# Fitting an antibody to a YafQ family toxin

The target is a YafQ family toxin from Desulfovibrionaceae, the toxin half of a type II toxin-antitoxin system. The binder is an antibody Fv, a heavy variable domain (H:) paired with a light one (L:). All the structures here are modelled, and every shift in binding is a prediction, not a measurement.

Target: MRFQFTRRFEQSFKKAHKRGKDIGKLEHIMDCIIQGQPLPPRCRDHLLEGNFKGVRECHVEPDWLLLYFQDADRIVFVDTGTHADLFR

Starting design: VH: QVQLQQSGGGLVQPGGSMKIFCAASGFDFDDFFMDWVRQSPEKGLEWVAEIATESNNYETYYAESVKGRFTITRDDSKSRMSLQMNSLRAEDTGIYYCSGDDQDTSYWGQGTTVTVSS VL: DIQLTQTPLSLPVSLGDQASISCRSSQSIREEFADMFHHWYLQKPGQSPKLLIYKASNRASGVPDRFSGSGSGTDFTLKISSVEAEDLGVYFCSQDFLRLTFGGGTKLEIK

Computed backbone of the complex, before any changes:
């Protein structure tokens, strides 16, 4: 599956790395999404509603989220961060 | 005091090459994505190239109009960025700005003029 | 590529007037989160551009509260509640969903 990063995601990835977050966890989940493999149940992967309709959210950690969406031909990683970072 | 100091530029013939530079001070340069944005009367502001940080494995991105001809590089130890421009064309003429971005913070250099003319 | 169309191209004002500038994006940004990727810059005469508003509505550091941004989907607006002399210059909208693009600019100038 073809994939892309938003510029916002790349910046948030940098911030997570600089904050000392375990980037390996995020990268593993992203690889699962790209390859179409099932995510662990603890990630609670689900579609968002309202203003973010069609965007998926999953949990890298309880307060570390990954926002992404999938079109017919691509996966786009939109942003990552805490609930406060993403929805304030 | 935050500063992005640009240098290089000037007149070059079509087909020629030129390198322009951007030196940073007063902020943590290695935390910022760095871009080149050019400005001309015909096209306004036009993004040219970007280089990400070490956390992003220094990934680079180019506008289609310059891909294969321009190379962006950075040296975090010296807080410097450069743009190598090869096979220059008349449409590359403009004021080139370096810019640093960290989502809610954006710094810009003073601009340097590149003129491609015979 | 995502194209941004600004209107008007020139906006003559008197000091103290309200000013309103529009930016419309093409279809390639998903409407649900287009505001996350929409920004405004001001280029004062003889200067480089400076970030003014990020993520459609957040003022950059040092930007007075007479500037406000709004909008979502494909339509974004910058408003200046009472224009001051230091507000004159060219305003650009931008978007950075995948690649960075800019609108054509709106020149705010004295009548």
């Amino acid at each position: 599956m073809r994939f892309q990063f938003t510029r916002r995601f790349e910046q948030s990835f940098k911030k997570a790395h600089k904050r000392g977050k375990d980037i390996g966890k995020l990268e593993h989940i992203m690889d699962c999404i790209i390859q179409g493999q099932p995510l662990p149940p603890r990630c609670r992967d689900h579609l968002l509603e309202g203003n973010f309709k069609g965007v998926r959210e999953c949990h890298v950690e309880p307060d570390w989220l990954l926002l992404y969406f999938q079109d017919a031909d691509r996966i786009v990683f939109v942003d990552t961060g805490t609930h406060a970072d993403l929805f304030r | 005091q935050v500063q992005l100091q640009q240098s290089g530029g000037g007149l070059v013939q079509p087909g020629g090459s030129m390198k322009i530079f951007c030196a940073a001070s007063g902020f943590d340069f290695d935390d910022f994505f760095m871009d080149w944005v050019r400005q001309s009367p015909e096209k306004g502001l036009e993004w040219v190239a970007e280089i990400a940080t070490e956390s992003n494995n220094y990934e680079t991105y180019y506008a289609e109009s310059v891909k294969g001809r321009f190379t962006i590089t950075r040296d975090d130890s010296k807080s410097r960025m450069s743009l190598q421009m090869n096979s220059l064309r008349a449409e590359d003429t403009g004021i080139y700005y370096c810019s640093g971005d960290d989502q809610d913070t954006s710094y810009w250099g003073q601009g340097t003029t590149v003129t491609v003319s015979s | 590529d995502i194209q941004l169309t600004q209107t008007p191209l020139s906006l003559p004002v008197s000091l103290g007037d309200q000013a309103s500038i529009s930016c419309r994006s093409s279809q390639s940004i998903r409407e649900e989160f287009a505001d996350m990727f929409h920004h405004w810059y001001l280029q004062k005469p003889g200067q480089s551009p400076k970030l003014l508003i990020y993520k459609a509505s957040n003022r950059a550091s040092g930007v007075p509260d007479r500037f406000s941004g709004s909008g979502s989907g494909t339509d974004f607006t910058l408003k200046i509640s009472s224009v001051e002399a230091e507000d004159l210059g060219v305003y650009f909208c931008s978007q950075d969903f995948l690649r960075l693009t800019f609108g054509g600019g709106t020149k705010l100038e004295i009548k």

Residues are numbered sequentially along each chain, not by an antibody scheme.

In the starting model, the heavy chain covers a helix rich in basic residues. H:D31 pairs with the target's K18, H:D102 with K14 and K15, and H:D35, H:E50 and H:D101 all with R7. H:N56 and H:Y61 bond to E10. The light chain covers the neighboring strands and loops: L:F33 packs on F52, V55, F69 and V78, L:F97 on T6 and F69, and L:R30 forms a salt bridge with D71.

Each mutant below is compared with the parent, meaning the best design so far. When a mutant is predicted to beat the parent, its mutations are carried forward.

## H:N56L + H:D102N

Is the H:N56L + H:D102N mutant predicted to bind the toxin more strongly? In the parent, H:N56 hydrogen-bonds to the backbone of E10, and H:D102 forms salt bridges with K14 and K15.

Prediction: No, it appears to bind much more weakly. L56 now packs on E10 and F13, while N102 has only a marginal contact with Q11. A likely reason is that asparagine has no charge to offer the two lysines.

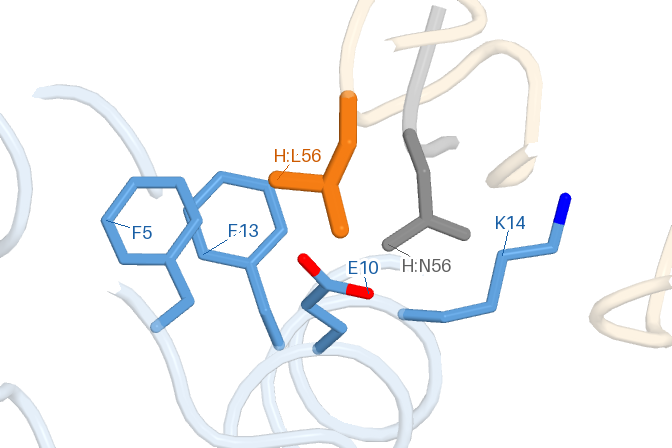
H:N56L near F5, E10, F13 and K14 of the target, with the old side chain in gray, the new one in orange and the target's residues in blue. Here and below, any dashes link polar atoms that lie close in one sampled model; a bond that most other predictions lack is treated as absent in the text.

## H:E50G + H:S55A + L:E32F

Is H:E50G + H:S55A + L:E32F predicted to bring about stronger binding than the parent's? H:E50 forms a salt bridge with R7 but also sits near the like-charged E10. H:S55 packs on K14 and H17 and hydrogen-bonds to H17. L:E32 packs on N51, F52 and K53.

Prediction: No, binding weakens by a large margin. The model finds no arrangement it can trust, so there are no new contacts to read. Glycine leaves R7 without one of its acidic partners, which may contribute.

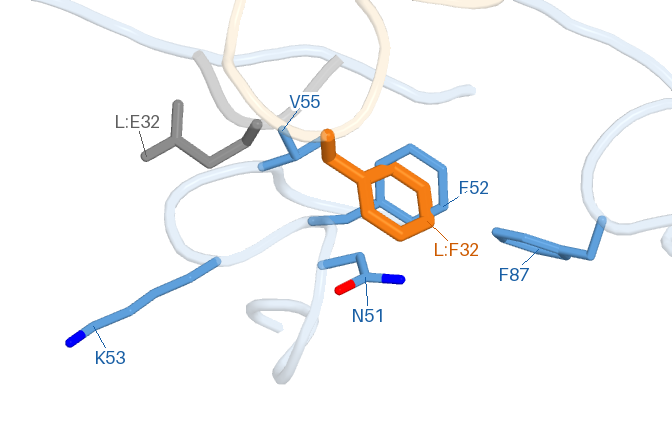
L:E32F laid onto the parent's pose, near N51, F52, K53, V55 and F87 of the target.

## H:D101Q + L:L98M

If H:D101Q + L:L98M were made, would you expect a stronger or weaker binder? H:D101 forms a salt bridge with R7 and hydrogen-bonds to Q11, and L:L98 packs on Q4.

Prediction: Weaker, and by a lot. Again the predicted complex is too uncertain to interpret, and the parent's contacts alone don't show which mutation is to blame.

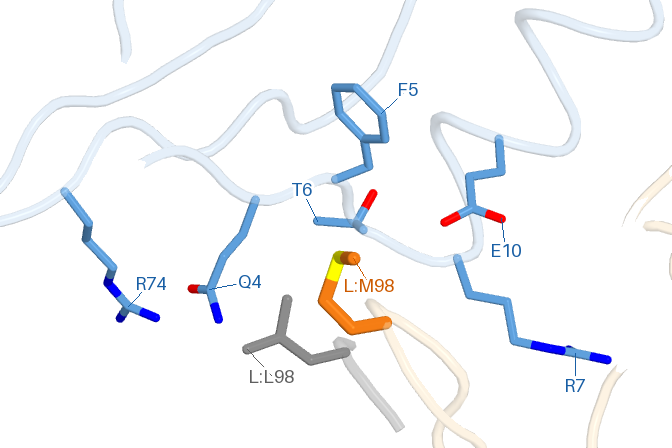
L:L98M laid onto the parent's pose, near Q4, F5, T6, R7, E10 and R74 of the target.

## H:T53V + L:R30Y

Would swapping the parent for the H:T53V + L:R30Y mutant be expected to improve our hit against the toxin? H:T53 packs on K14. L:R30 packs on F69 and forms a salt bridge with D71.

Prediction: No, a large setback. V53 still packs on K14, and Y30 gains contacts with R74 and V76, including a hydrogen bond to R74. But uncharged tyrosine can't replace the salt bridge to D71, a plausible part of the loss. H:S55 and H:N56 also lose their hydrogen bonds to H17 and E10.

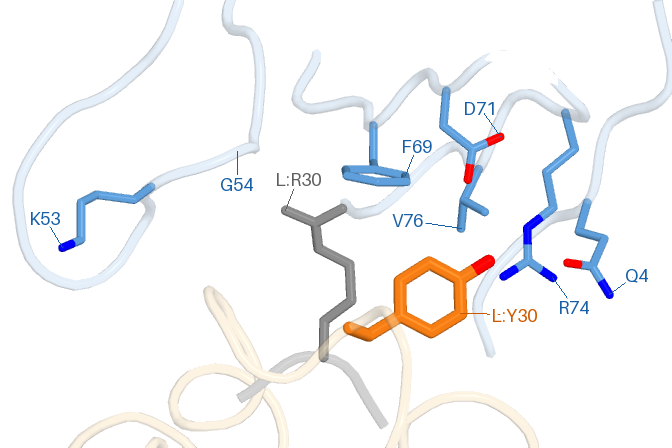
L:R30Y near Q4, K53, G54, F69, D71, R74 and V76 of the target.

## H:F33Q + L:M36K

Consider H:F33Q + L:M36K. Is it predicted to raise, lower or preserve binding to the toxin? H:F33 packs on E10, Q11 and K14, and L:M36 packs on F52.

Prediction: Raises it. Q33 now hydrogen-bonds to Q11, K36 stays packed on F52, and H:D30 gains a salt bridge with K18. One plausible reason is that glutamine's polar side chain can bond with Q11 where phenylalanine's can't, though the two mutations can't be separated. This mutant becomes the parent.

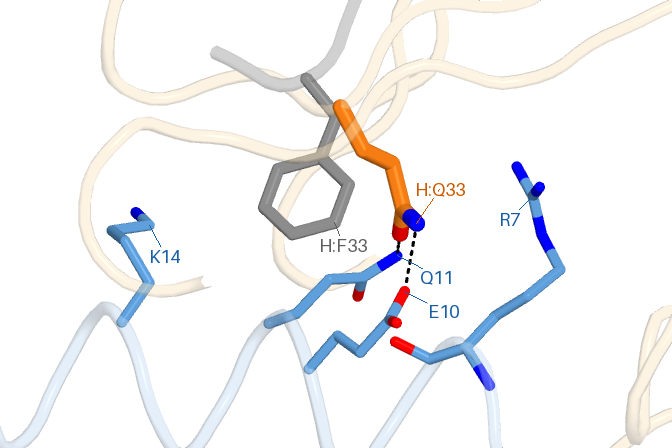
H:F33Q near R7, E10, Q11 and K14 of the target.

## H:D102E + H:Q103D + L:R30V

Is the H:D102E + H:Q103D + L:R30V mutant expected to bind more strongly? In the new parent, H:D102 pairs with K14. H:Q103 hydrogen-bonds to R8 and, through both side chain and backbone, to Q11. L:R30 has no steady contact.

Prediction: No, it appears to bind more weakly. E102 keeps the salt bridge with K14, D103 gains salt bridges with R8 and K15, and V30 packs on V55. Elsewhere, H:D30 loses its salt bridge with K18. The contacts give no clear reason for the drop, since the new charge pairs look favorable.

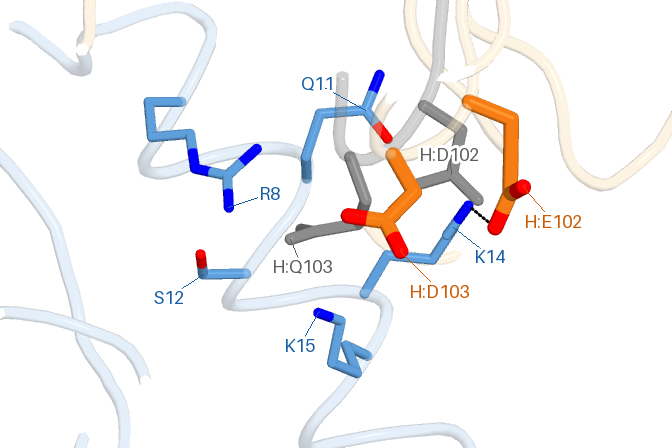
H:Q103D and H:D102E near R8, Q11, S12, K14 and K15 of the target.

## H:D104G + L:F33I + L:F97L

Is H:D104G + L:F33I + L:F97L predicted to give stronger binding than the parent's? H:D104 forms a salt bridge with R8. L:F33 packs on V55, F69 and V78. L:F97 packs on T6, F69 and V76, and its backbone bonds with that of R7.

Prediction: No, binding weakens greatly. No dependable pose emerges. Glycine removes the charge facing R8, and two aromatic rings are lost beside F69; either could matter.

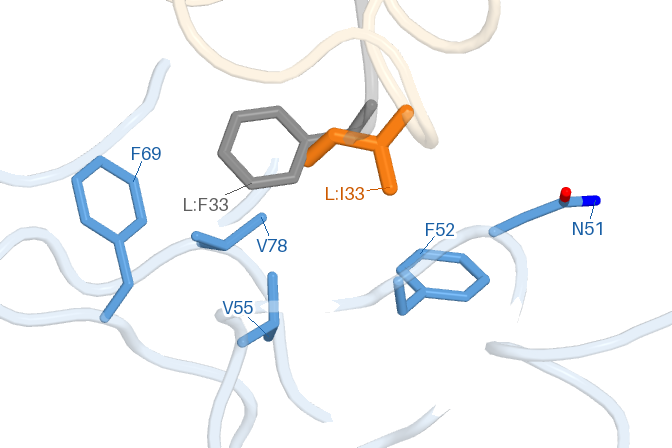
L:F33I laid onto the parent's pose, near N51, F52, V55, F69 and V78 of the target.

## H:N56W + H:D104W

If H:N56W + H:D104W were made, would you expect the result to be a stronger or weaker binder? H:N56 packs on E10 and hydrogen-bonds to its backbone, and H:D104 pairs with R8.

Prediction: Weaker, by a wide margin. W56 packs on F5, F9, E10 and F13, and W104 on K15 and R88. Yet the salt bridge to R8 is gone, along with H:D102's to K14 and the hydrogen bonds that H:Q33 and H:Y61 made to Q11 and E10. The added bulk may cost more in polar contacts than its packing repays.

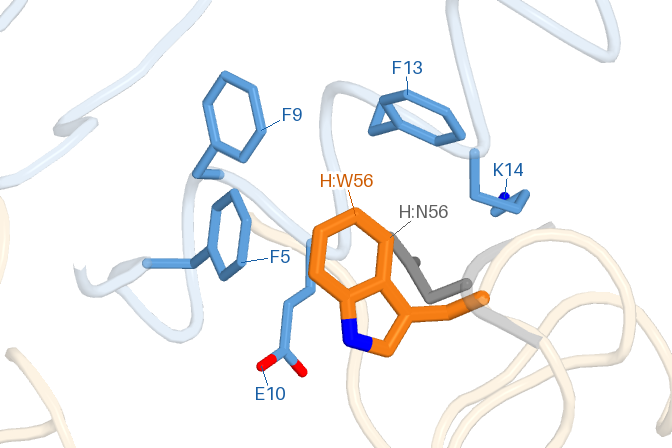
H:N56W near F5, F9, E10, F13 and K14 of the target.

## H:Q103D + L:L98K

Would swapping the parent for the H:Q103D + L:L98K mutant be expected to improve our hit? H:Q103 hydrogen-bonds to R8 and Q11, while L:L98 packs on Q4 and T6.

Prediction: No, a severe setback. The modelled interface is unreliable. Lysine puts a charge where nonpolar leucine was packing, a possible cause.

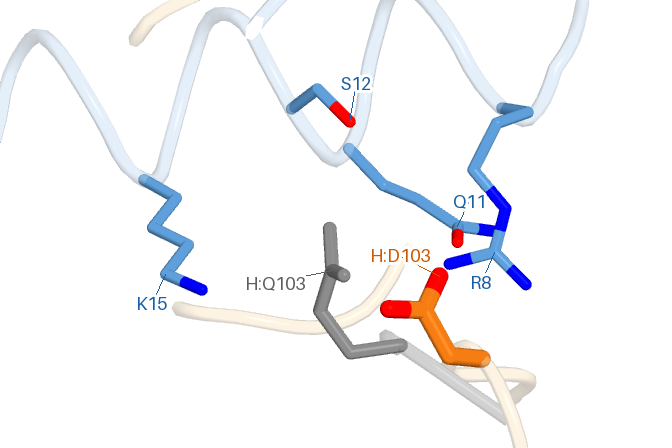
H:Q103D laid onto the parent's pose, near R8, Q11, S12 and K15 of the target.

## H:D35T + H:S55D + L:F97L

Consider H:D35T + H:S55D + L:F97L. Is it predicted to raise, lower or preserve binding? H:D35 pairs with R7, H:S55 packs on K14 and H17 and bonds to H17, and L:F97 packs on T6, F69 and V76.

Prediction: Lowers it, sharply. The model can't place the mutant with confidence. Threonine has no charge to pair with R7, which may be part of the problem.

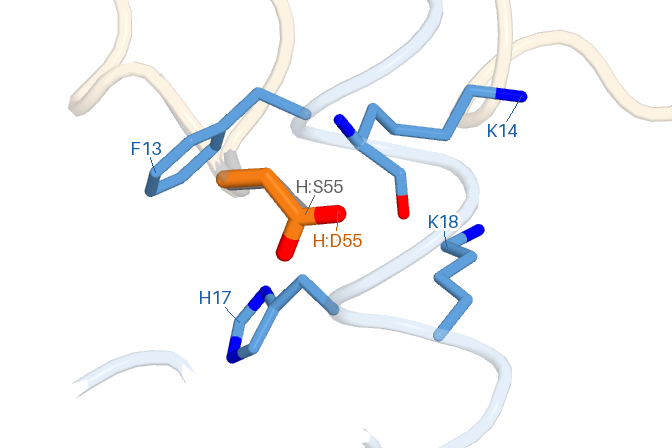
H:S55D laid onto the parent's pose, near F13, K14, H17 and K18 of the target.

## H:Q33F + H:Q103D

Is the H:Q33F + H:Q103D mutant predicted to be the stronger binder? H:Q33 packs on and hydrogen-bonds to Q11, and H:Q103 bonds to R8 and Q11.

Prediction: No, it appears far weaker. F33 packs on E10, Q11 and K14, and D103 forms a salt bridge with K15. The side-chain bonds to Q11 are lost, as is H:D30's salt bridge with K18, so polar contacts may matter more here than extra packing.

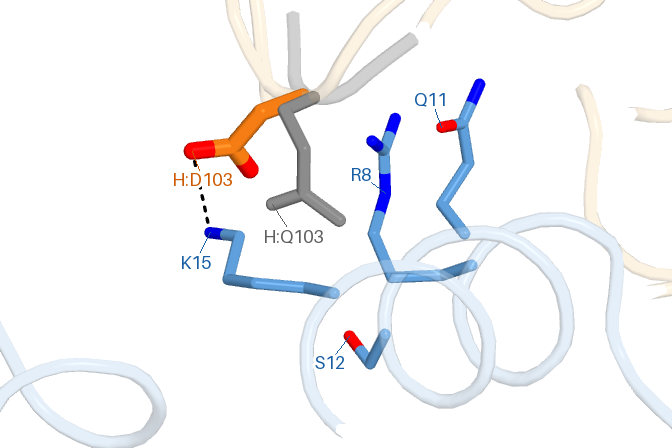
H:Q103D near R8, Q11, S12 and K15 of the target.

## H:D31N + H:D102N

Is H:D31N + H:D102N predicted to bring about stronger binding? H:D31 forms a salt bridge with K18 and a backbone hydrogen bond to K14, and H:D102 pairs with K14.

Prediction: No, binding weakens markedly, with no convincing pose. Both mutations swap an acid for a neutral side chain opposite a lysine, the likeliest explanation.

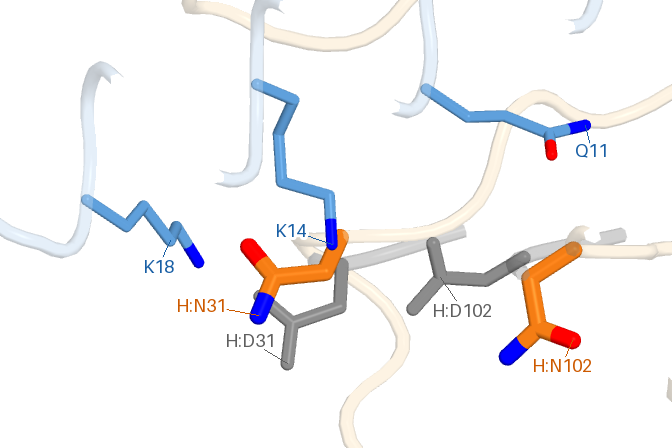
H:D31N and H:D102N laid onto the parent's pose, near Q11, K14 and K18 of the target.

## H:D30F + L:L98M

If H:D30F + L:L98M were made, would you expect a stronger or weaker binder? H:D30 pairs with K18, and L:L98 packs on Q4 and T6.

Prediction: Weaker, by a large step. The placement can't be trusted. Phenylalanine gives up the charge facing K18, a plausible factor.

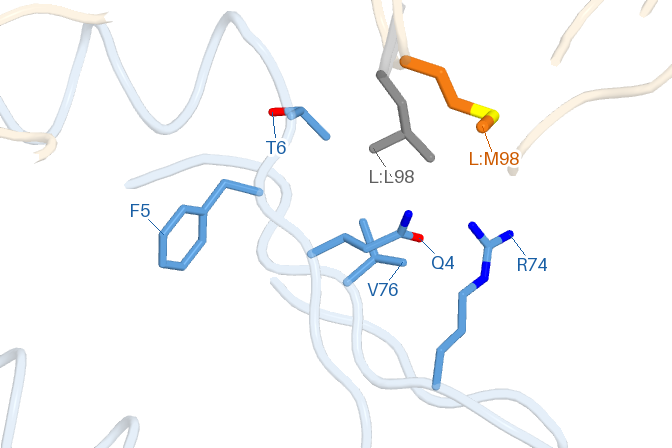
L:L98M laid onto the parent's pose, near Q4, F5, T6, R74 and V76 of the target.

## H:D31W + L:L100E

Would the H:D31W + L:L100E mutant be a predicted improvement on the parent? H:D31 forms a salt bridge with K18, and L:L100 packs on R7.

Prediction: No, a major setback, and once more no clear binding pose. Tryptophan can't supply the negative charge that K18 was meeting, which may explain some of it.

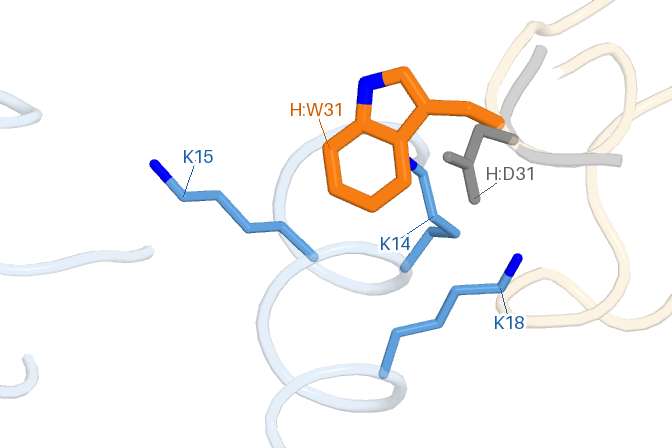
H:D31W laid onto the parent's pose, near K14, K15 and K18 of the target.

## H:D101S + H:Q103M + L:K36N

Consider H:D101S + H:Q103M + L:K36N. Is it predicted to raise, lower or preserve binding? H:D101 forms a salt bridge with R7 and hydrogen-bonds to Q11, H:Q103 bonds to R8 and Q11, and L:K36 packs on F52.

Prediction: Raises it. M103 packs on R8 and Q11 and keeps the backbone bond to Q11, while S101 and N36 make only faint contacts. Methionine's nonpolar side chain may suit this spot, but the contacts don't fully explain the gain. This mutant becomes the parent.

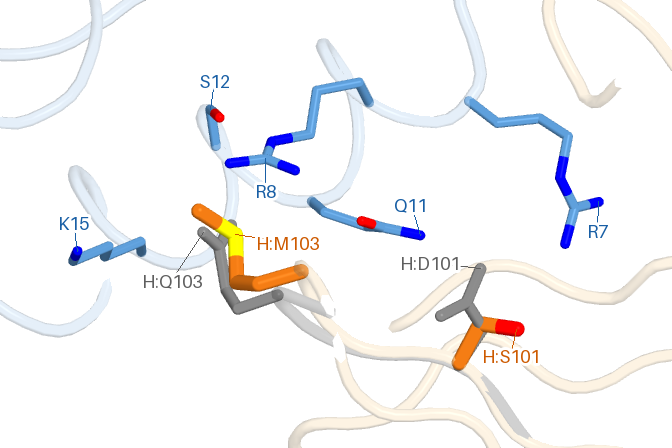
H:Q103M and H:D101S near R7, R8, Q11, S12 and K15 of the target.

## H:Q33Y + L:R30Y

Is the H:Q33Y + L:R30Y mutant predicted to bind more strongly? H:Q33 hydrogen-bonds to R7, E10 and Q11. L:R30 packs on F69, pairs with D71 and bonds to the backbone of G54.

Prediction: No, it appears much weaker. The whole pose shifts. Y33 packs on T6, R7 and E10 and bonds to the backbone of F5, while Y30 packs on L48 and V55. Tyrosine can't keep arginine's salt bridge with D71, and H:D30 loses its own with K18, a likely part of the cost.

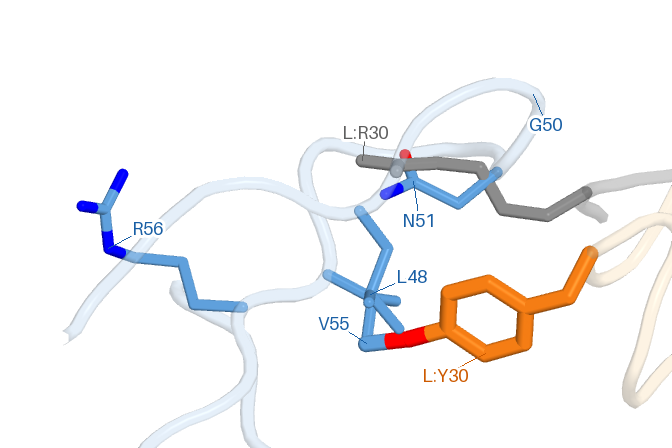
L:R30Y in the new pose with the old binder laid over it, near L48, G50, N51, V55 and R56 of the target.

## The final design

The best design overall is the H:D101S + H:Q103M + L:K36N mutant. It differs from the start by H:F33Q, H:D101S, H:Q103M and L:M36N, and is predicted to bind far better.

Final design: VH: QVQLQQSGGGLVQPGGSMKIFCAASGFDFDDFQMDWVRQSPEKGLEWVAEIATESNNYETYYAESVKGRFTITRDDSKSRMSLQMNSLRAEDTGIYYCSGSDMDTSYWGQGTTVTVSS VL: DIQLTQTPLSLPVSLGDQASISCRSSQSIREEFADNFHHWYLQKPGQSPKLLIYKASNRASGVPDRFSGSGSGTDFTLKISSVEAEDLGVYFCSQDFLRLTFGGGTKLEIK

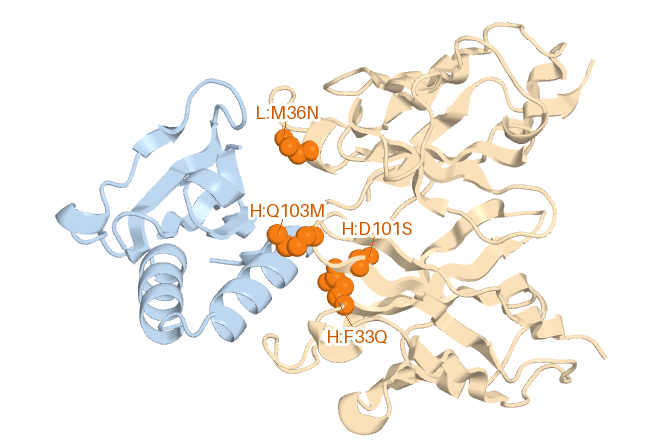
The whole final complex, with the target in pale blue, the binder in pale orange and the side chains that differ from the start as orange spheres.

## What this toxin wants from a binder

Every mutant here combined at least two mutations, so these lessons are what the predictions favor, not proof about single residues.

The basic helix favors acids. H:D30 and H:D31 face K18, H:D102 faces K14, H:D104 faces R8, and H:D35 and H:E50 face R7. Every mutant that neutralized one of these was predicted to be much weaker. H:D101 is less clear-cut: glutamine there came with a large predicted loss, yet serine is part of the final design, and the contacts don't explain the difference.

Charge alone isn't enough, though. At H:103, aspartate appears in three mutants predicted to be weaker, despite forming salt bridges in two of them, while methionine arrives with a predicted gain. At H:33, glutamine is favored over phenylalanine and tyrosine. At H:56, keep the small, polar asparagine that bonds to E10; leucine and tryptophan both accompany large predicted losses.

On the light chain, the predictions favor arginine at L:30, facing D71, aromatic rings at L:33 and L:97 around F69, and leucine at L:98, where even methionine came with large losses. L:36 is more forgiving, with both lysine and asparagine appearing in designs predicted to improve.

What to avoid, then, is giving up acids that face the helix, or trading well-placed polar contacts for bulk.